Redesigning a minibinder against a DUF4440 domain protein

The target was a DUF4440 domain-containing protein from a Candidatus Melainabacteria bacterium.

Target sequence: MDTTTVQYEIQVLEDKLVEAELRPDPNFFQTYLDDNAIMVNEGNAAMMKDKVVAAHQPGAGPKFTRVEMFDMQIIDHGTAAVVVCNGEYEMPGKTHKLKFTRTWVKKPEGWRIVSGTVA

Starting binder sequence: SEEEREEEAIRRLMVKLVGALETGDLDLISVIFKFFVVIVLRDNGAEPEKIKKIVEEIKEAIEELSESDREFFEEIIEMLGLEEYLNQ

Predicted starting complex, target first:
Amino acid sequence: MDTTTVQYEIQVLEDKLVEAELRPDPNFFQTYLDDNAIMVNEGNAAMMKDKVVAAHQPGAGPKFTRVEMFDMQIIDHGTAAVVVCNGEYEMPGKTHKLKFTRTWVKKPEGWRIVSGTVA
Amino acid sequence: SEEEREEEAIRRLMVKLVGALETGDLDLISVIFKFFVVIVLRDNGAEPEKIKKIVEEIKEAIEELSESDREFFEEIIEMLGLEEYLNQ
């Protein structure tokens, strides 16, 4: 299947997201989270962007030794894209699989994450 | 089984941790980290008093959370069999 321009662009950004989770890199979240993004965690919708950025500072939380995303589907809606994937996060001696959704919207300043879930 | 309950508890903690990172909930991250410390210490045969101290810190910390988050962590305490470290 041919990859659309949107799918290619979002794949590049999703690869950067993986690195930003791993390092961690707060600058990715400062840049690519929309100021009004809504994240849903076990039925709770919340987001304060500055707190998300702070949570990804080196030393702010546990250090992951591996982060991977796989089985990624990127649904091209032109100025929006919906991502569904599986992820695998590893800490020493603990590895767990997760399922993610993310919605990207193309704004004048570029693509931004406006919503996501993890399960 | 006991092993299956523990594995499920760890899975739920990991999902909660990644979600807390995505929402920037530093209080949740701190509590979840303490659970992983307890699990590692117990797996390595640490002194029961050392484990008890951290379990008591968890119990105290979850009292400051929302009711739904407190209920979540109290279920995790049960699934991991950590009640034995709490004075009742």

All structures and outcomes here were computed, with each effect judged by comparing predicted interfaces, and nothing was measured.

Round 1 combined Lys16→Leu and Ile29→Thr. The binder's Lys16, in its first helix, grazed the target's Glu42, while Ile29, in its second helix, brushed the target's Ala55 and the loop from Ala60 to Pro62. The pair seemed to hurt predicted binding. The variant could not be placed on the target with confidence, leaving no way to tell which substitution was responsible.

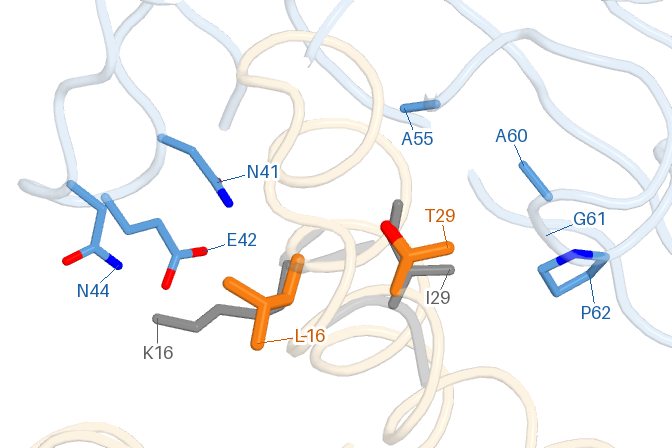
Lys16→Leu and Ile29→Thr near the target's Glu42, Ala55 and Pro62, with old side chains in gray, new ones in orange and target residues in blue. Only one of the repeated predictions is pictured each time, with dashes for its possible hydrogen bonds; only those that persist from model to model count as bonds in the text.

Round 2 returned to the starting design for Phe33→Asn, replacing a ring on the second helix that rested against the target's Pro62. This was predicted to be detrimental to binding, and no reliable complex emerged. Aromatic rings sit well against proline, and a small polar amide probably could not cover the same surface.

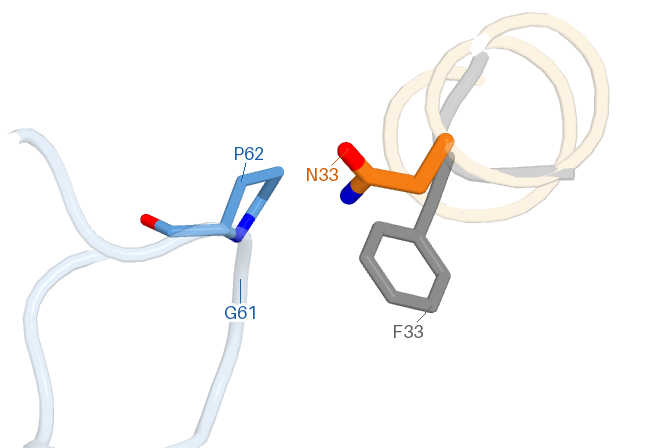
Phe33→Asn, overlaid on the earlier design's pose, beside the target's Gly61 and Pro62.

Round 3 tried Ile10→Gly in the first helix, where the isoleucine leaned on the target's Lys94. Predicted affinity went up, making this the best design so far. Gly10 only skimmed the target's His96, but the binder's Met14 gained contact with the target's Tyr89 and Leu98, and the binder's Val18 reached the target's Val118. Glycine usually destabilizes a helix, but removing the side chain may have let this one settle closer to the target's strands.

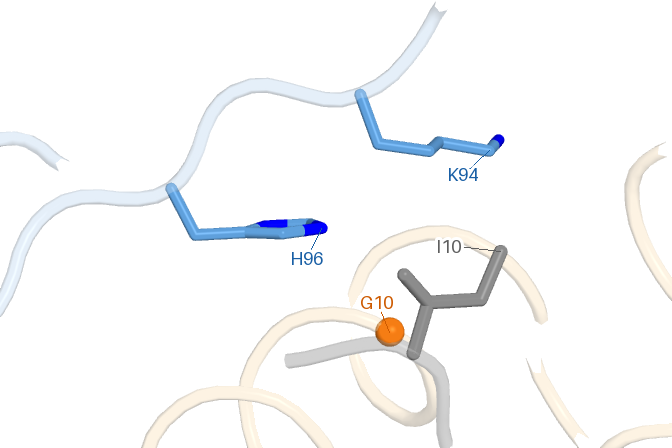
Ile10→Gly with the target's Lys94 and His96.

Round 4 made Leu17→Trp, at a first-helix position nestled against the target's Pro62 and Phe64. The result was probably a worse binder, with no trustworthy placement on the target, and it was dropped. Tryptophan is hydrophobic too, so the likely problem was fitting its large, rigid rings into a space that suited leucine.

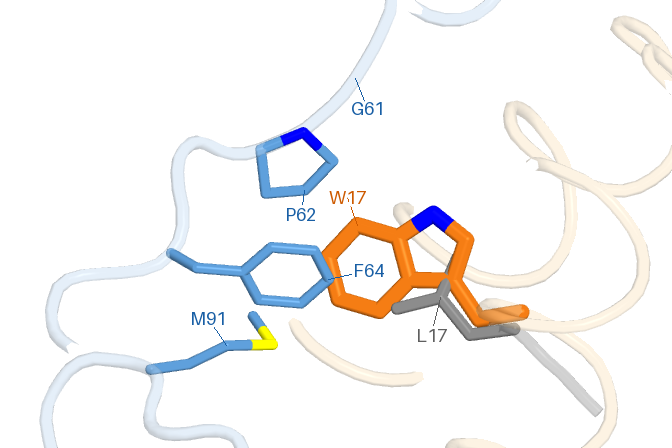
Leu17→Trp among the target's Gly61, Pro62, Phe64 and Met91.

Round 5 tested Lys16→Met, changing the binder lysine that lightly touched the target's Glu42. The substitution strengthened predicted binding and was kept. Met16 lay firmly against Glu42. Elsewhere, the binder's Leu21 met the target's His56 and the binder's Thr23 met the target's Met47. The binder's Glu22 also gained a hydrogen bond to the target's Asn41 and was no longer close to the like charge of the target's Glu21.

Methionine's flexible chain may have suited the nonpolar stem of the glutamate. Leucine at this position had fared worse in round 1, but it came with another substitution, so the two could not be compared cleanly.

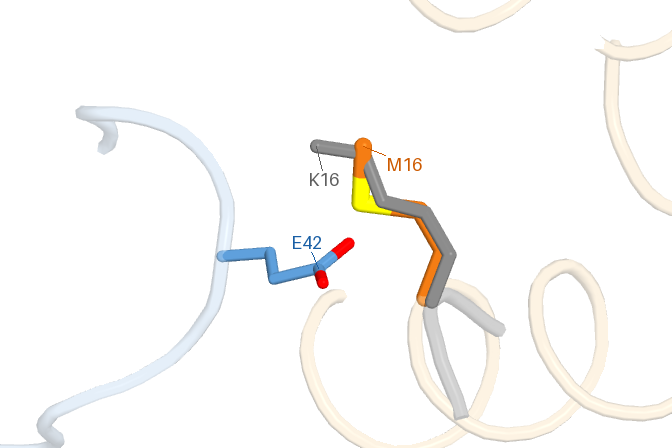
Lys16→Met next to the target's Glu42.

Round 6 paired Thr23→Val with Val40→Tyr. The binder's Thr23, at the end of the first helix, sat against the target's Met39 and Met47 and made a backbone-to-backbone hydrogen bond with its Met48. Val40, on the second helix, just reached the target's Pro92. Together they appeared to help predicted binding, and both were carried forward.

Val23 kept the threonine's contacts and added the target's Ala46, while Tyr40 settled against Pro92. Trading a hydroxyl for a methyl plausibly suited the methionine-lined site, and a ring could cover more of the proline, but neither substitution was tested alone. The gain came despite losing the salt bridge from the binder's Glu6 to the target's Lys94 and the hydrogen bond from the binder's Glu22 to the target's Asn41.

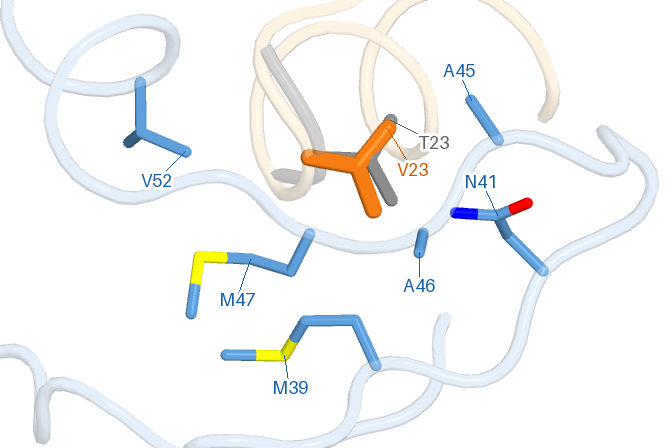
Thr23→Val with the target's Met39, Ala46 and Met47.

Round 7 introduced Val15→Thr and Val18→Ile on the first helix. Val15 contacted the target's Leu98, Val118 and Ala119, and Val18 fitted against its Tyr89, Leu98, Phe100 and Val118. The combination was predicted to be highly detrimental to binding and gave no convincing bound structure. A hydroxyl on a hydrophobic surface, an extra carbon in a tight space, or both could have been the cause.

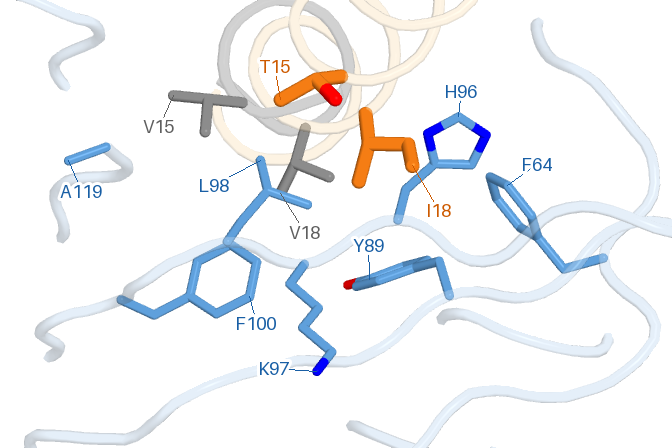
Val15→Thr and Val18→Ile facing the target's Tyr89, Leu98, Phe100 and Ala119.

Round 8 combined Met14→Gln and Val23→Leu. The binder's Met14 lay among the target's Phe64, Tyr89, Met91, His96 and Leu98, while Val23 occupied the site beside the target's Met39, Ala46 and Met47. Predicted affinity fell sharply, and the variant's position on the target became uncertain. Glutamine may have been too polar for its mostly nonpolar pocket, or leucine too long for the valine's place.

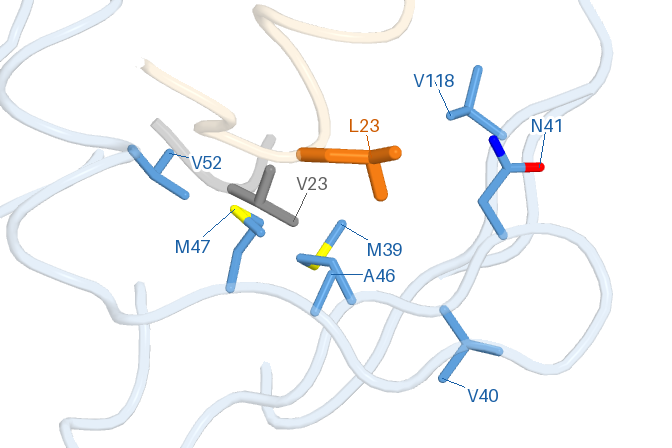
Val23→Leu near the target's Met39, Ala46 and Met47.

Round 9 tried Leu21→Ser, on a first-helix residue that pressed against the target's His56 and Phe64. This was probably a much worse binder, for which no dependable complex was predicted. Serine is short and polar, and likely left both rings without their hydrophobic partner.

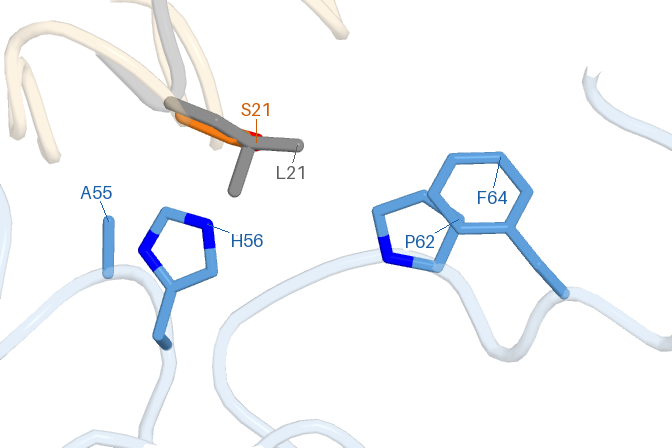
Leu21→Ser with the target's Ala55, His56, Pro62 and Phe64.

Round 10 made Asp25→Pro and Leu26→Pro. The binder's Asp25, in the loop after the first helix, touched the target's Ala45, and Leu26, at the start of the second helix, rested on the target's Ala55. The pair greatly weakened predicted binding and left the docking unresolved. Consecutive prolines restrict the backbone and remove its amide hydrogens, so they may have distorted the turn between the helices.

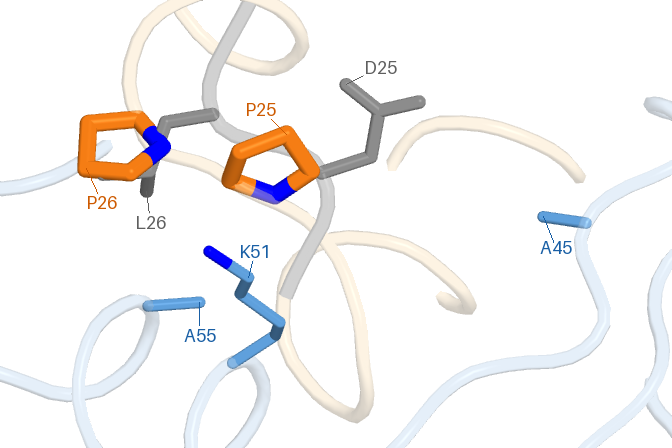
Asp25→Pro and Leu26→Pro near the target's Ala45, Lys51 and Ala55.

Round 11 applied Phe33→Asn to the best design so far, in which the phenylalanine now contacted the target's Met91 as well as Pro62. It seemed to hurt predicted binding badly, again yielding no reliable complex. The gains made elsewhere apparently could not make up for losing this ring.

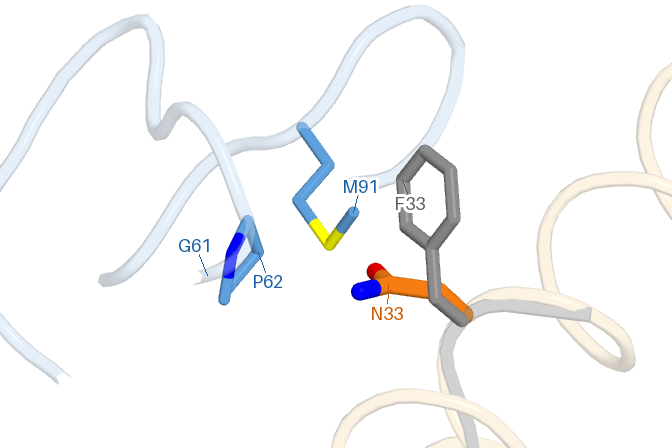
Phe33→Asn, overlaid on the earlier design's pose, with the target's Gly61, Pro62 and Met91.

Round 12 brought Met14→Phe and Val15→Ile, changing the binder methionine that reached from the target's Phe64 to Leu98 and the valine beside the target's Leu98, Val118 and Ala119. These were predicted to be detrimental to binding and were not kept.

Phe14 picked up the target's Lys94 but lost Phe64 and Leu98, and Ile15 lost the target's Val118. The binder's Arg11 and Phe36 gained contacts, but its Leu17 parted from the target's Phe64, its Val18 from the target's Val118, and its Val23 lost the backbone hydrogen bond. The added bulk probably shifted the helix out of its seat.

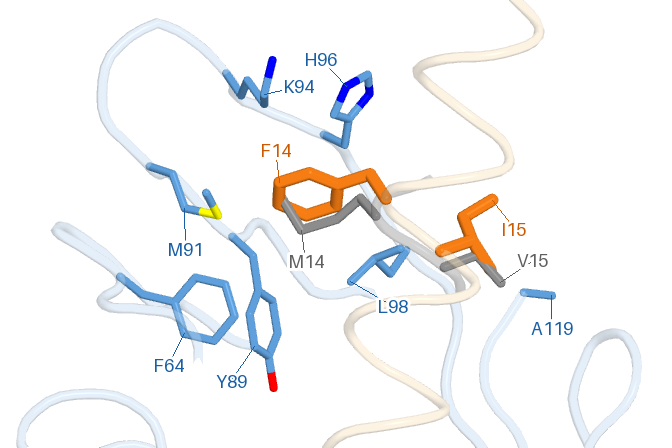
Met14→Phe and Val15→Ile among the target's Phe64, Tyr89, Met91, Lys94 and Leu98.

Round 13 paired Glu22→Gln with Ile32→Ser. The binder's Glu22, late in the first helix, made glancing contact with the target's Met39, Met47 and Val52, while Ile32, in the second helix, had no consistent target partner. Predicted affinity rose, and this became the best design so far.

Gln22 kept those light contacts and also brushed the target's Phe100, Thr117 and Val118, while Ser32 stayed clear of the target. The binder's Val23 traded the target's Met39 for Asn41, and the binder's Val18 lost the target's Val118. A neutral amide may have been easier than a charge to accommodate in these largely nonpolar surroundings, though a contribution from Ser32 could not be excluded.

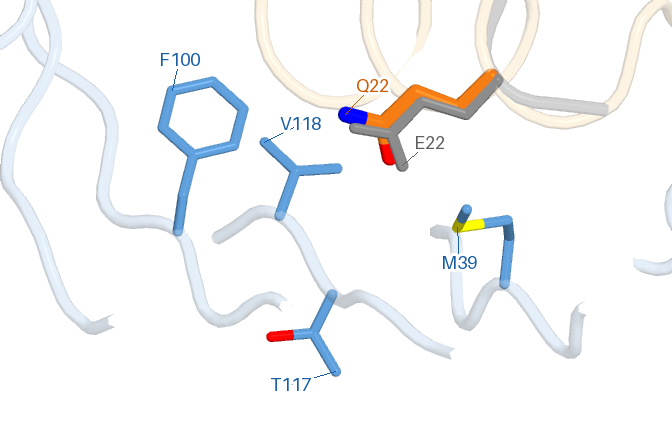
Glu22→Gln near the target's Met39, Phe100, Thr117 and Val118.

Round 14 tested Leu28→Asn, where the second-helix leucine only grazed the target's Gly43. The variant was probably a worse binder and was set aside. Asn28 made no lasting target contact, and the binder's Met14, Met16 and Val23 lost the target's Phe64, Glu42 and Asn41, respectively. A restored salt bridge from the binder's Glu6 to the target's Lys94 and a new backbone hydrogen bond from the binder's Gly19 to the target's Asn41 did not compensate. The leucine's own faint contact explained little, though it may have supported the binder's fold.

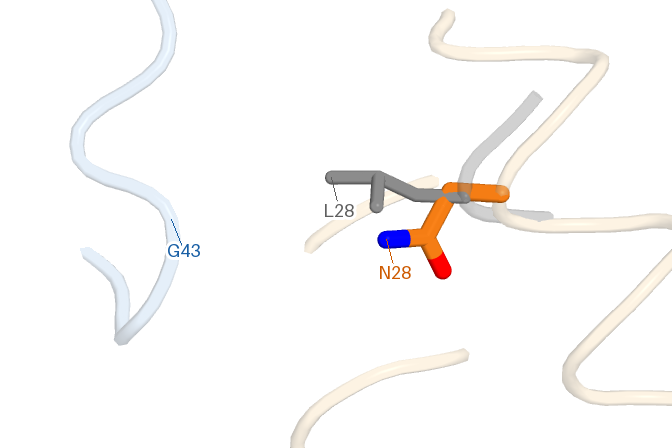
Leu28→Asn beside the target's Gly43.

Round 15 combined Val18→Ile and Val23→Thr. The binder's Val18 sat against the target's Tyr89, Leu98 and Phe100, and Val23 against its Asn41, Ala46 and Met47, with the backbone bond to Met48. The pair weakened predicted binding severely.

Ile18 added the target's Phe64, while the binder's Met14 lost Phe64, Tyr89 and Met91, suggesting that the isoleucine crowded it out. Thr23 contacted the target's Met39 and Ala46 but lost Asn41, Met47 and the backbone bond. Threonine had supported that bond earlier, so its loss may have reflected a shifted helix.

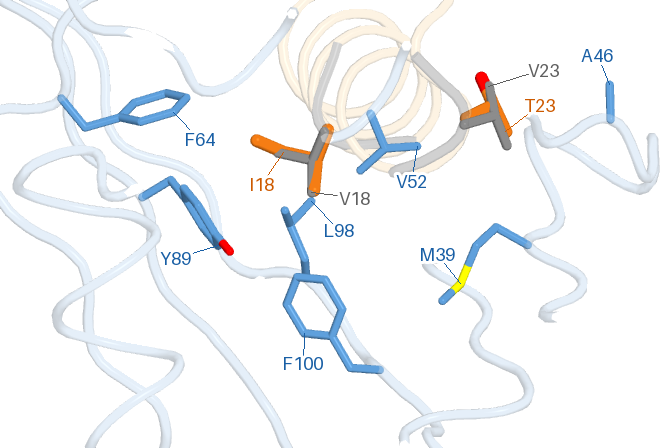
Val18→Ile and Val23→Thr with the target's Met39, Ala46, Phe64, Tyr89, Leu98 and Phe100.

Round 16 made Gly24→Ala in the loop after the first helix, where the glycine lightly touched the target's Lys51 and Val52. This seemed to hurt predicted binding greatly, and no credible bound arrangement was found. The turn may have needed a backbone shape that favors glycine, or had no room for even a methyl group.

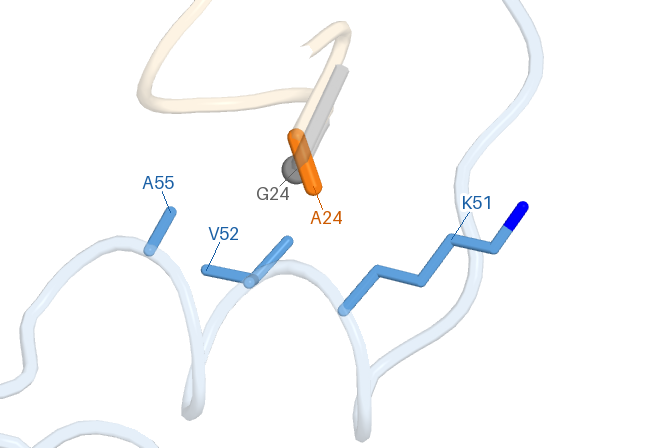
Gly24→Ala near the target's Lys51, Val52 and Ala55.

Round 17 paired Phe36→Asp with Asp43→Asn on the second helix. Phe36 lay against the target's Met91, and Asp43 formed a salt bridge with the target's Lys94. The combination was predicted to be strongly detrimental to binding.

Asp36 took over the salt bridge but gave up Met91, and Asn43 had no steady partner. Although a few contacts appeared elsewhere, the binder's Met14 and Leu17 both lost the target's Phe64, and the binder's Met16 lost the target's Gly43. Relocating the charge probably cost hydrophobic contact that a salt bridge could not replace.

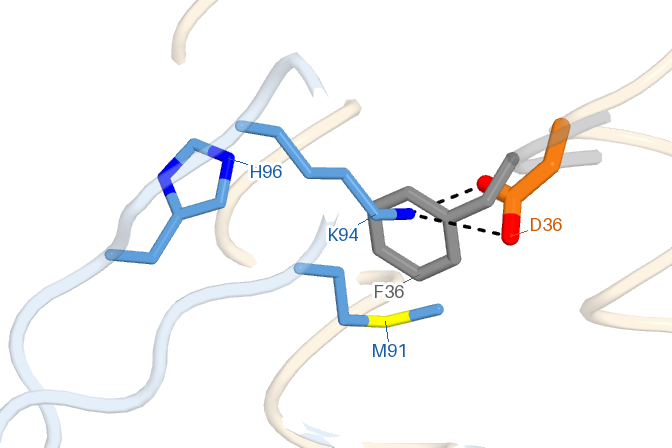
Phe36→Asp with the target's Met91, Lys94 and His96.

The best design overall was the one from round 13, carrying Ile10→Gly, Lys16→Met, Glu22→Gln, Thr23→Val, Ile32→Ser and Val40→Tyr. It was predicted to bind far better than the starting design, with a confidently modelled interface.

Final binder sequence: SEEEREEEAGRRLMVMLVGALQVGDLDLISVSFKFFVVIYLRDNGAEPEKIKKIVEEIKEAIEELSESDREFFEEIIEMLGLEEYLNQ

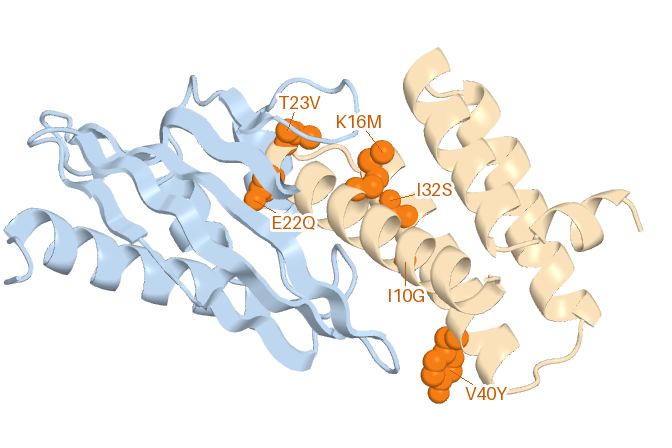
The final complex, with the target in pale blue, the binder in pale orange and side chains that differ from the start as orange spheres.

For this target, the predictions favor a hydrophobic first helix with carefully sized side chains. Binder Met14, Val15 and Val18 cover the strand surface around the target's Tyr89, Leu98 and Phe100, while binder Leu17 and Leu21 flank the target's Phe64. Every variant that made these positions bulkier or more polar fared worse, though most changed two residues at once. Nearby, the preferred binder residues are glycine at 10, methionine at 16 against the target's Glu42 and, on evidence from paired substitutions, neutral glutamine at 22 and valine at 23, whose backbone bonds to the target's Met48.

Beyond that helix, the predictions favor keeping the binder's Gly24 and Leu28, its aromatic Phe33 and Phe36 over the target's Pro62 and Met91, and its acidic Asp43 opposite the target's Lys94. The binder's Ser66, Ser68 and Asp69 supply hydrogen bonds to the target's Asn44, though they were never varied. The main things to avoid are crowding the first helix, putting consecutive prolines in the turn after it, and giving up hydrophobic contact for a new polar interaction.